A phenylalanine in a loop, flanked by acidic and hydrophobic residues, is the landmark of this site on an AbrB family transcriptional regulator from Syntrophoarchaeum. The starting nanobody gathers CDR1 and CDR2 side chains around it, while CDR3 reaches a strand and a helix.

Target, possibly a single domain: MIEINRVITKKILEGGKITIPKDIIVRFNIKPNDKLKCETKGHTFIKPVIANNRITIPIEIREILKLKKGDRTDITIISKIEDFDVNLAGLMRSEKKGRKKNKQL

Starting nanobody: EVQLVESGGGLVQAGGSLGLSCSASGLTDGSLLMGWYRQAPGKQREFVARIGFNDRTEYADTVKGRFTISRDNAKNTVYLQMNSLKPEDTAVYYCSSLTYTLREYWGQGTLVTVSS

The predicted pose of the binder on its target:
């Protein structure tokens, strides 16, 4: 996992896409298909970087927040993640000592 | 509505093999991580295997070398091939998924019984 922790304000494009600023792409060596953990207005998601340095806000989140093409929103880019940087909260880690999170990853 | 449905459970002799599958439906944004867990009578549910979004796999030590997890992303399906089965593998096997919106879903389970 590579922490990024950058807040950006972006206009939502067709299909719920936002463009990641070039300075963040270069600084953190973000490549196509890299997975980014992001947050907007209390909703956390993970999505791949797609063509033109874009990432898609999941349709579930866009429906909850009523986000549409042309709206501007703040997005926190939290981290670039690898497999298993996030995990199931059910049994695998909830039965071990030291984990008392609210099940949101 | 998201649903995970396991299949392939049954009765098998020790030393035998069994393949489980889990079909996911209703996933709007897909799965980040899929896995298999099991629960034997009177015991806590335990991790068996998981597969990540870049197809990396992890296994519980008790199943390494005997079980293989795989998936078909086009079908939103995860598989567990179980070889060299032992009576200790007897359990209800649960499929699980973590979505790209970090929601956790579980199937209802499929029973695997390994007789000696």
């Amino acid at each position: 996992m590579i922490e990024i922790n950058r807040v950006i304000t972006k206009k939502i494009l067709e299909g719920g896409k936002i463009t990641i600023p070039k300075d963040i792409i270069v600084r953190f060596n973000i490549k196509p298909n890299d997975k980014l953990k992001c947050e907007t207005k209390g909703h956390t998601f993970i999505k791949p970087v797609i063509a033109n340095n874009r990432i898609t806000i999941p349709i579930e989140i866009r429906e909850i927040l009523k986000l549409k093409k042309g709206d501007r929103t703040d997005i926190t880019i939290i981290s670039k993640i690898e497999d298993f940087d996030v995990n199931l909260a059910g049994l695998m880690r909830s039965e071990k000592k030291g984990r008392k999170k609210n099940k949101q990853l | 509505e998201v649903q995970l449905v396991e299949s392939g459970g049954g009765l098998v002799q020790a030393g035998g093999s069994l393949g489980l599958s889990c079909s996911a439906s209703g996933l709007t944004d897909g799965s980040l991580l899929m896995g298999w867990y099991r629960q034997a009578p009177g015991k806590q549910r335990e991790f068996v295997a998981r597969i990540g979004f870049n197809d990396r796999t992890e296994y519980a030590d008790t199943v390494k070398g005997r079980f293989t997890i795989s998936r078909d992303n086009a079908k939103n399906t995860v598989y567990l091939q179980m070889n060299s089965l032992k009576p200790e593998d007897t359990a209800v096997y649960y499929c699980s998924s973590l979505t790209y919106t970090l929601r956790e879903y579980w199937g209802q389970g499929t029973l695997v019984t390994v007789s000696s």

All structures and binding changes here are computed predictions, and none has been checked by measurement. Numbering runs sequentially along each chain rather than by an antibody scheme, and residues are the nanobody's unless assigned to the target.

## Trial 1: CDR2 and CDR3

N54 hydrogen-bonds to target D83, while S96 grazes target L88. What does N54R+S96A do to the starting design?

Result: The calculation has no preference, so the start remains the current lead. The nanobody shifts, and R54 hydrogen-bonds to target N33 instead, apparently an even trade.

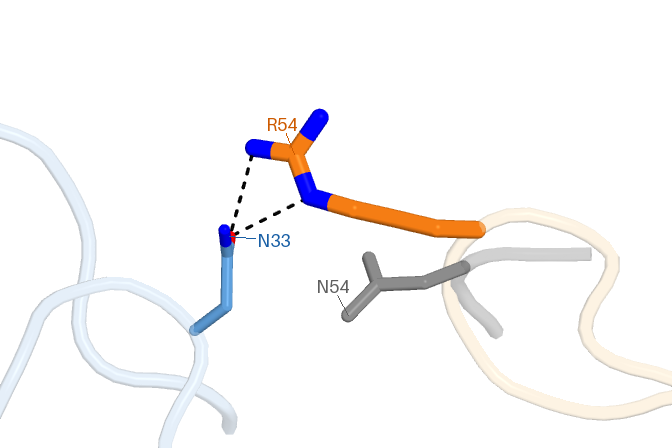
N54R beside target N33, with the old side chain gray, the new one orange and the target blue. Throughout, dashed lines are the polar contacts of just the one model drawn; only those that persist from model to model count as bonds in the text.

## Trial 2: Glycines

D55 brushes target D83, and L102 in CDR3 rests against target T44, I46 and L105. How does D55G+L102G fare?

Result: It is strongly disfavored by the calculation, which finds no reliable binding arrangement. Lost leucine packing or floppier loops could be responsible.

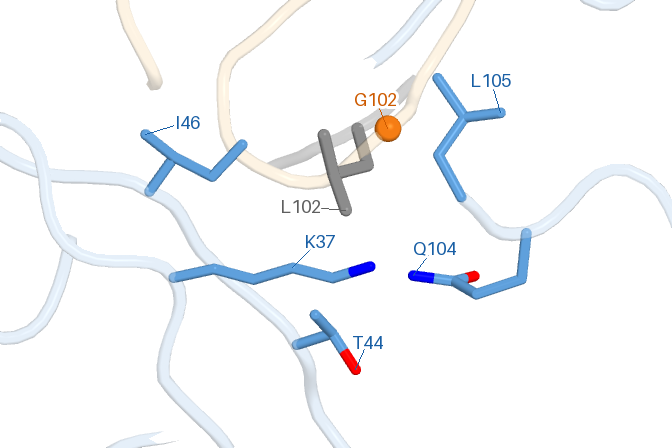
L102G with target K37, T44, I46, Q104 and L105.

## Trial 3: Position 33

L33 in CDR1 lies against target F84. What follows from L33K?

Result: The calculation favors it, making it the current lead. In a shifted complex, K33 forms a salt bridge with target D83, hydrogen-bonds to the target backbone at D83 and V86, and touches target V86 and L88. Lysine probably suits this loop because it offers both a positive tip and a hydrocarbon stem.

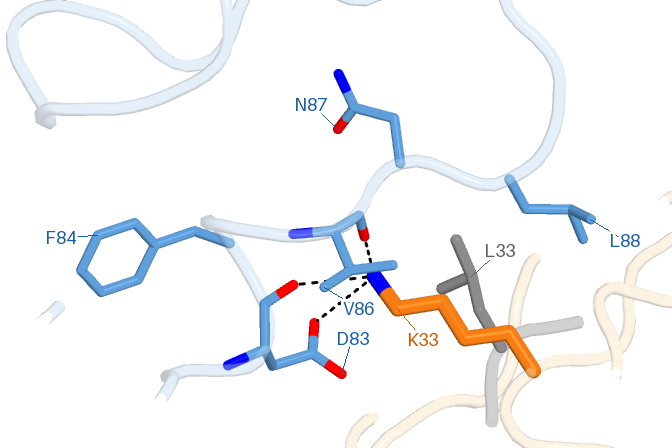
L33K with target D83, F84, V86, N87 and L88.

## Trial 4: Charges in CDR2

F53 contacts target K35, I81, E82, D83 and V86, and E58 sits near the like-charged target D83. What is the effect of F53E+E58N?

Result: This pair is heavily disfavored. E53 makes a salt bridge with target K35 but gives up the ring's other contacts, and N58 finds no lasting partner. As the nanobody moves, K33 loses its salt bridge. These losses may outweigh the new charge pair, though neither substitution can be blamed individually.

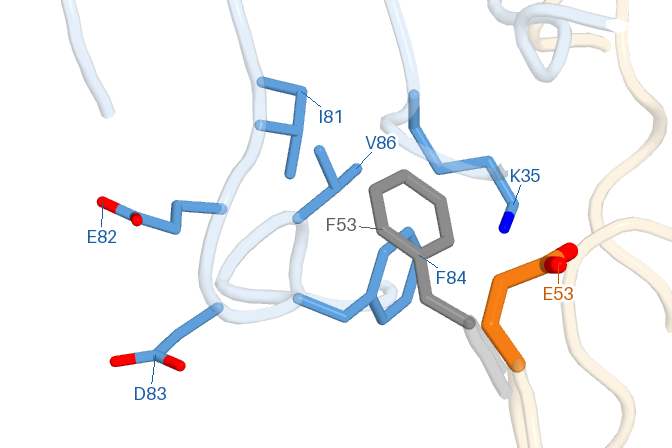
F53E with target K35, I81, E82, D83, F84 and V86.

## Trial 5: Threonine to serine

T28 in CDR1 leans on target I59, while T99 in CDR3 has no consistent target contact. Does T28S+T99S matter?

Result: Favored by the calculation, the pair joins K33 in the current lead. S28 still meets target I59, and S99 remains unengaged. Neighboring D29 gains a salt bridge to target K47, perhaps through a small loop adjustment, but the serines' own contacts do not explain the gain.

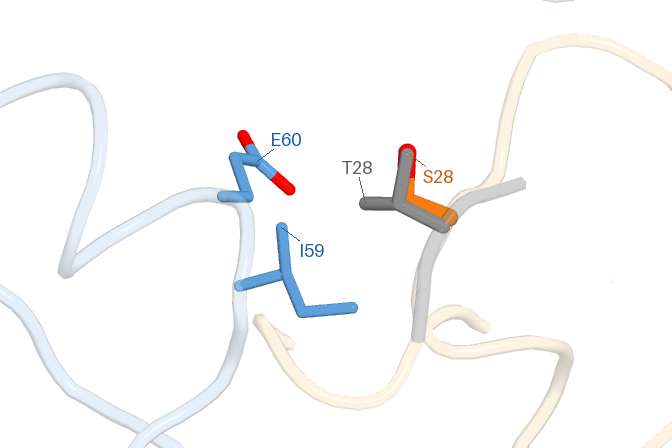
T28S with target I59 and E60.

## Trial 6: CDR1 and CDR2

L32 touches target I46, K33 pairs with target D83, and F53 spans target K35 and the loop around D83. How does L32Y+K33L+F53E compare?

Result: The calculation favors the combination, and the current lead now carries S28, Y32, E53 and S99, with leucine restored at 33. Y32 keeps target I46 and adds a hydrogen bond to target D83, which L33 also touches. E53 forms a salt bridge with target K35. The nanobody resettles with R50, R56 and E58 against target F84, while D29 loses its salt bridge.

No single substitution can take the credit. F53E also appears in trial 4, so its value may depend on its neighbors.

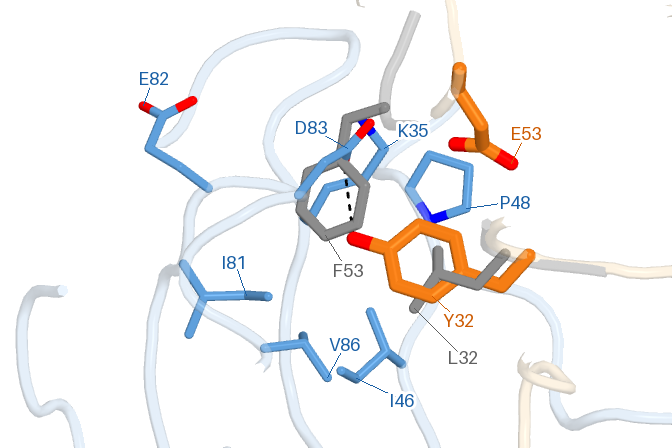
F53E and L32Y with target K35, I46, P48, I81, E82, D83 and V86.

## Trial 7: Larger CDR2 side chains

G52 and T57 both skim target F84, and G52 also skims target D83. What comes of G52T+T57M?

Result: The pair is neither favored nor disfavored, and is not kept. T52 settles against both target residues, while M57 stays peripheral. Y32 and L33 lose target D83, which may cancel the added packing.

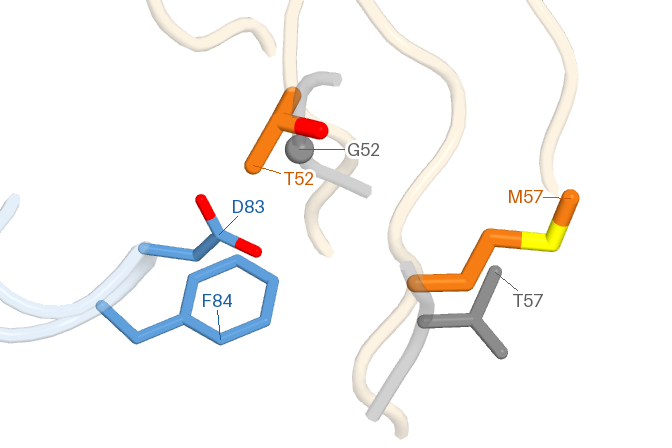
G52T and T57M with target D83 and F84.

## Trial 8: Within CDR3

Y100 shares a backbone hydrogen bond with target I46 and touches target K47. T101 nestles among target P58, E60 and I61, hydrogen-bonding to E60. What about Y100M+T101Y?

Result: The calculation strongly disfavors it and cannot place the nanobody with confidence. Tyrosine may be too bulky for threonine's niche, although losing the ring at 100 could contribute.

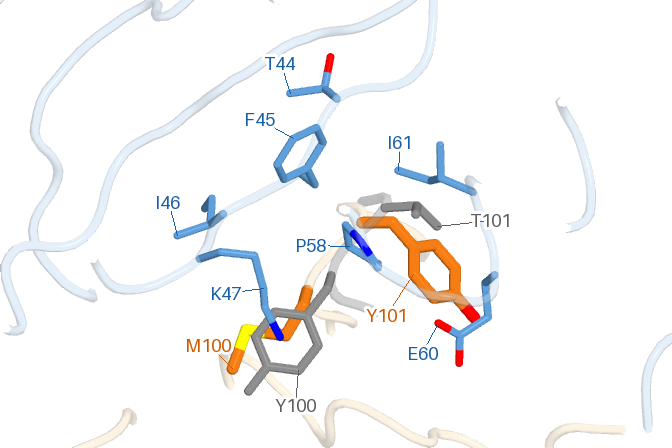
T101Y and Y100M with target T44, F45, I46, K47, P58, E60 and I61.

## Trial 9: Smaller CDR2 side chains

R50 lies against target F84, and N54 now only brushes target N33 and K35. How does R50V+N54S fare?

Result: The calculation is indifferent, and the current lead stands. V50 still meets target F84, suggesting that this contact needs no positive charge. E53 loses its salt bridge, while framework Y37 gains a hydrogen bond to the target backbone at A89.

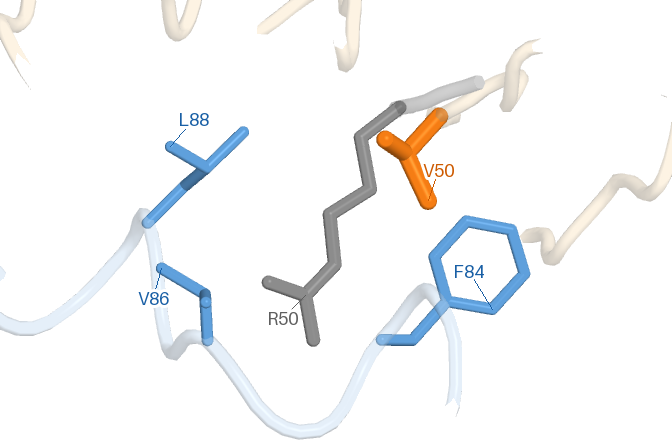
R50V with target F84, V86 and L88.

## Trial 10: Position 54

Starting from the same light contacts with target N33 and K35, what does N54S do alone?

Result: Predicted binding is essentially unchanged, and N54 stays. S54 only grazes target K35 and D83. Together with trial 1, this suggests a tolerant position.

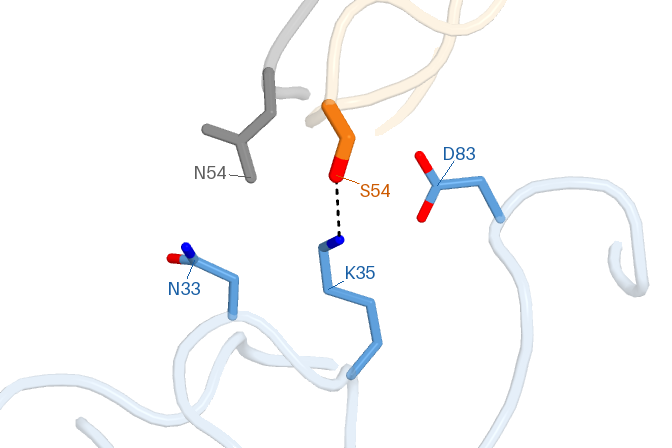
N54S with target N33, K35 and D83.

## Trial 11: Position 29

D29 in CDR1 touches target P58 and I59 and hydrogen-bonds to the target backbone at I59 and E60, despite the nearby negative charge of E60. What happens with D29P?

Result: It is sharply disfavored by the calculation, leaving no dependable model of the complex. Aspartate probably caps the start of the target helix by accepting hydrogen bonds from its backbone. Proline's side chain cannot do this, and may also distort CDR1.

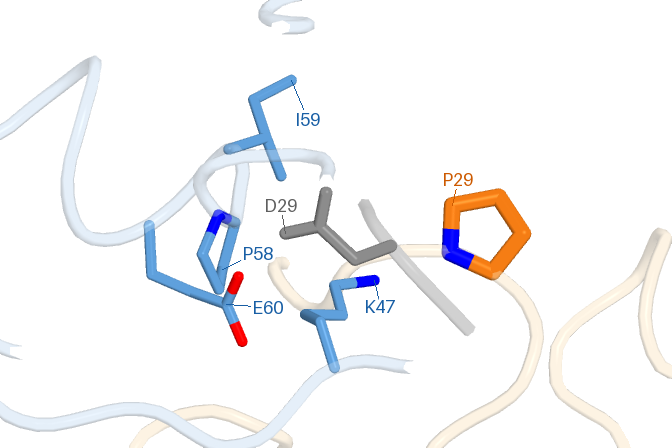
D29P with target K47, P58, I59 and E60.

## Trial 12: Hydrophobic swaps

L33 touches target D83, and L102 touches target I46. How does L33I+L102F compare?

Result: The calculation disfavors the pair. I33 moves to target F84 and M92, and F102 spreads across target K37, T44, F45 and I46. The wider contact does not explain the loss; the accompanying shift of the nanobody may worsen the overall fit.

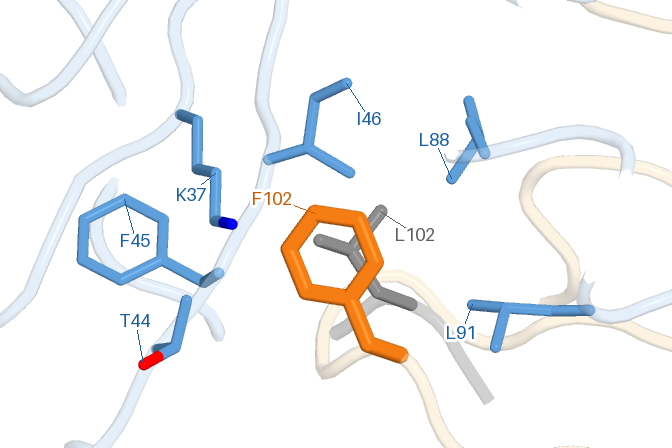
L102F with target K37, T44, F45, I46, L88 and L91.

## Trial 13: Position 100

Y100 pairs with the backbone of target I46 and rests on target K47. What does Y100W change?

Result: Neither version is preferred by the calculation, so tyrosine remains. W100 keeps the backbone bond and covers target K35, I46, K47 and P48. The strand pairing may matter more than ring size.

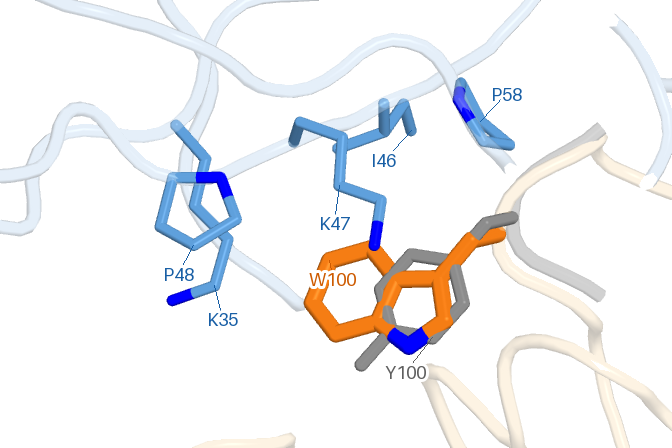
Y100W with target K35, I46, K47, P48 and P58.

## Trial 14: Within CDR1

L33 sits against target D83, next to Y32. What is the effect of L33P?

Result: Strongly disfavored, this variant yields no trustworthy placement. Since both leucine and lysine are accommodated here, the likely problem is proline's rigid backbone and missing amide hydrogen.

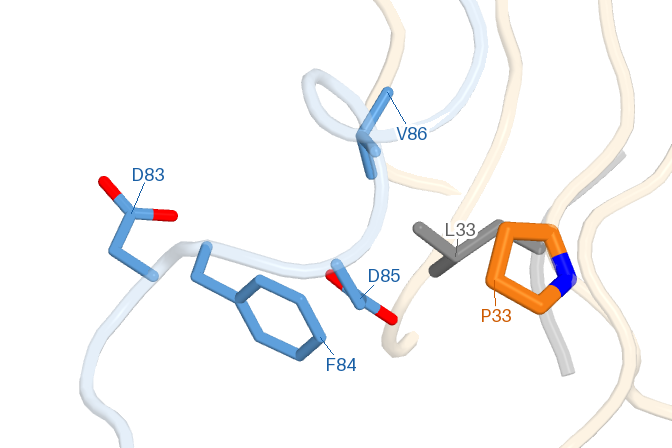
L33P with target D83, F84, D85 and V86.

## Trial 15: Position 51

I51 in CDR2 makes only glancing contact with target F84. Does I51L alter the picture?

Result: The calculation rates the two about equally, and I51 stays. Leucine is just as marginal at the interface, as might be expected of a similar side chain.

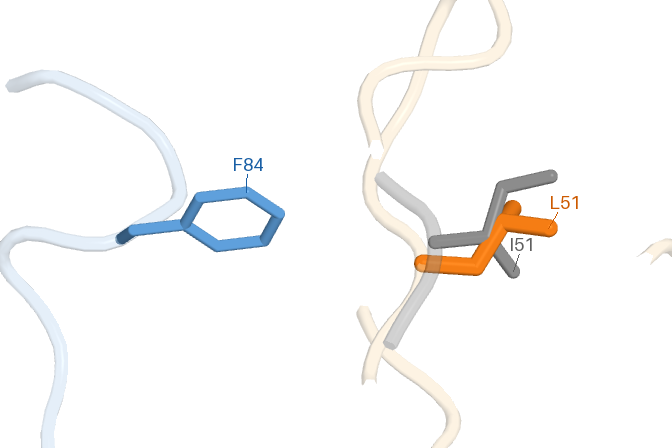
I51L with target F84.

## Trial 16: Across the CDRs

D29 bonds to the target backbone at I59 and E60, R50 meets target F84, and T101 hydrogen-bonds to target E60. How does D29F+R50W+T101I fare?

Result: The calculation disfavors it by a wide margin, and no convincing complex emerges. Both polar attachments to the target helix are removed, and tryptophan may crowd target F84, but these effects cannot be separated.

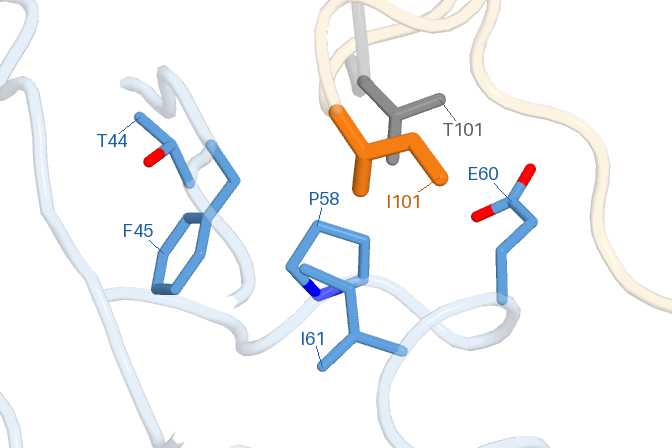
T101I with target T44, F45, P58, E60 and I61.

## What the target wants

The best design comes from trial 6 and carries T28S+L32Y+F53E+T99S. It is strongly favored over the start, with a confidently predicted interface.

Final nanobody: EVQLVESGGGLVQAGGSLGLSCSASGLSDGSYLMGWYRQAPGKQREFVARIGENDRTEYADTVKGRFTISRDNAKNTVYLQMNSLKPEDTAVYYCSSLSYTLREYWGQGTLVTVSS

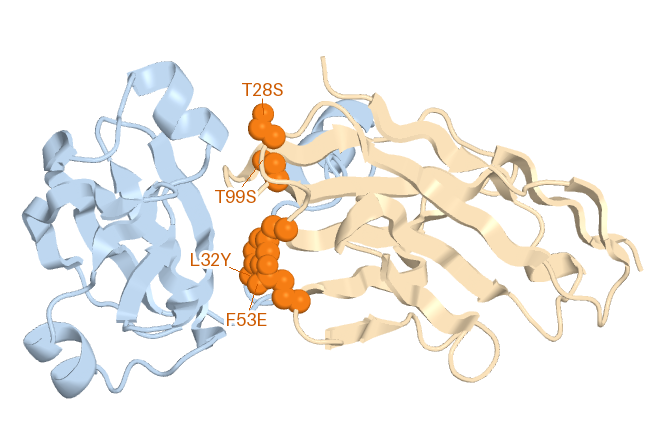
The final complex, with the target pale blue, the nanobody pale orange and side chains that differ from the start as orange spheres.

At the target helix, the predictions favor keeping small hydrogen-bonding side chains, D29 and T101, with R103 forming a salt bridge to target E60. Along the strand at target I46, they favor backbone pairing from position 100, where tyrosine or tryptophan serves, and retaining leucine at 102.

Around target D83, they favor a hydrogen-bond donor: K33 in one arrangement, or Y32 in the best design, where it accompanies L33 and an E53 paired with target K35. R50, R56 and E58 surround target F84, while L98, E104 and W106 cover target V86, L88 and M92. Positions 51 and 54 appear tolerant, and valine can serve at 50.

The predictions argue against proline at 29 or 33, against the combinations that put glycine at 102 or a larger or nonpolar residue at 101, and against assuming that more contact means better binding.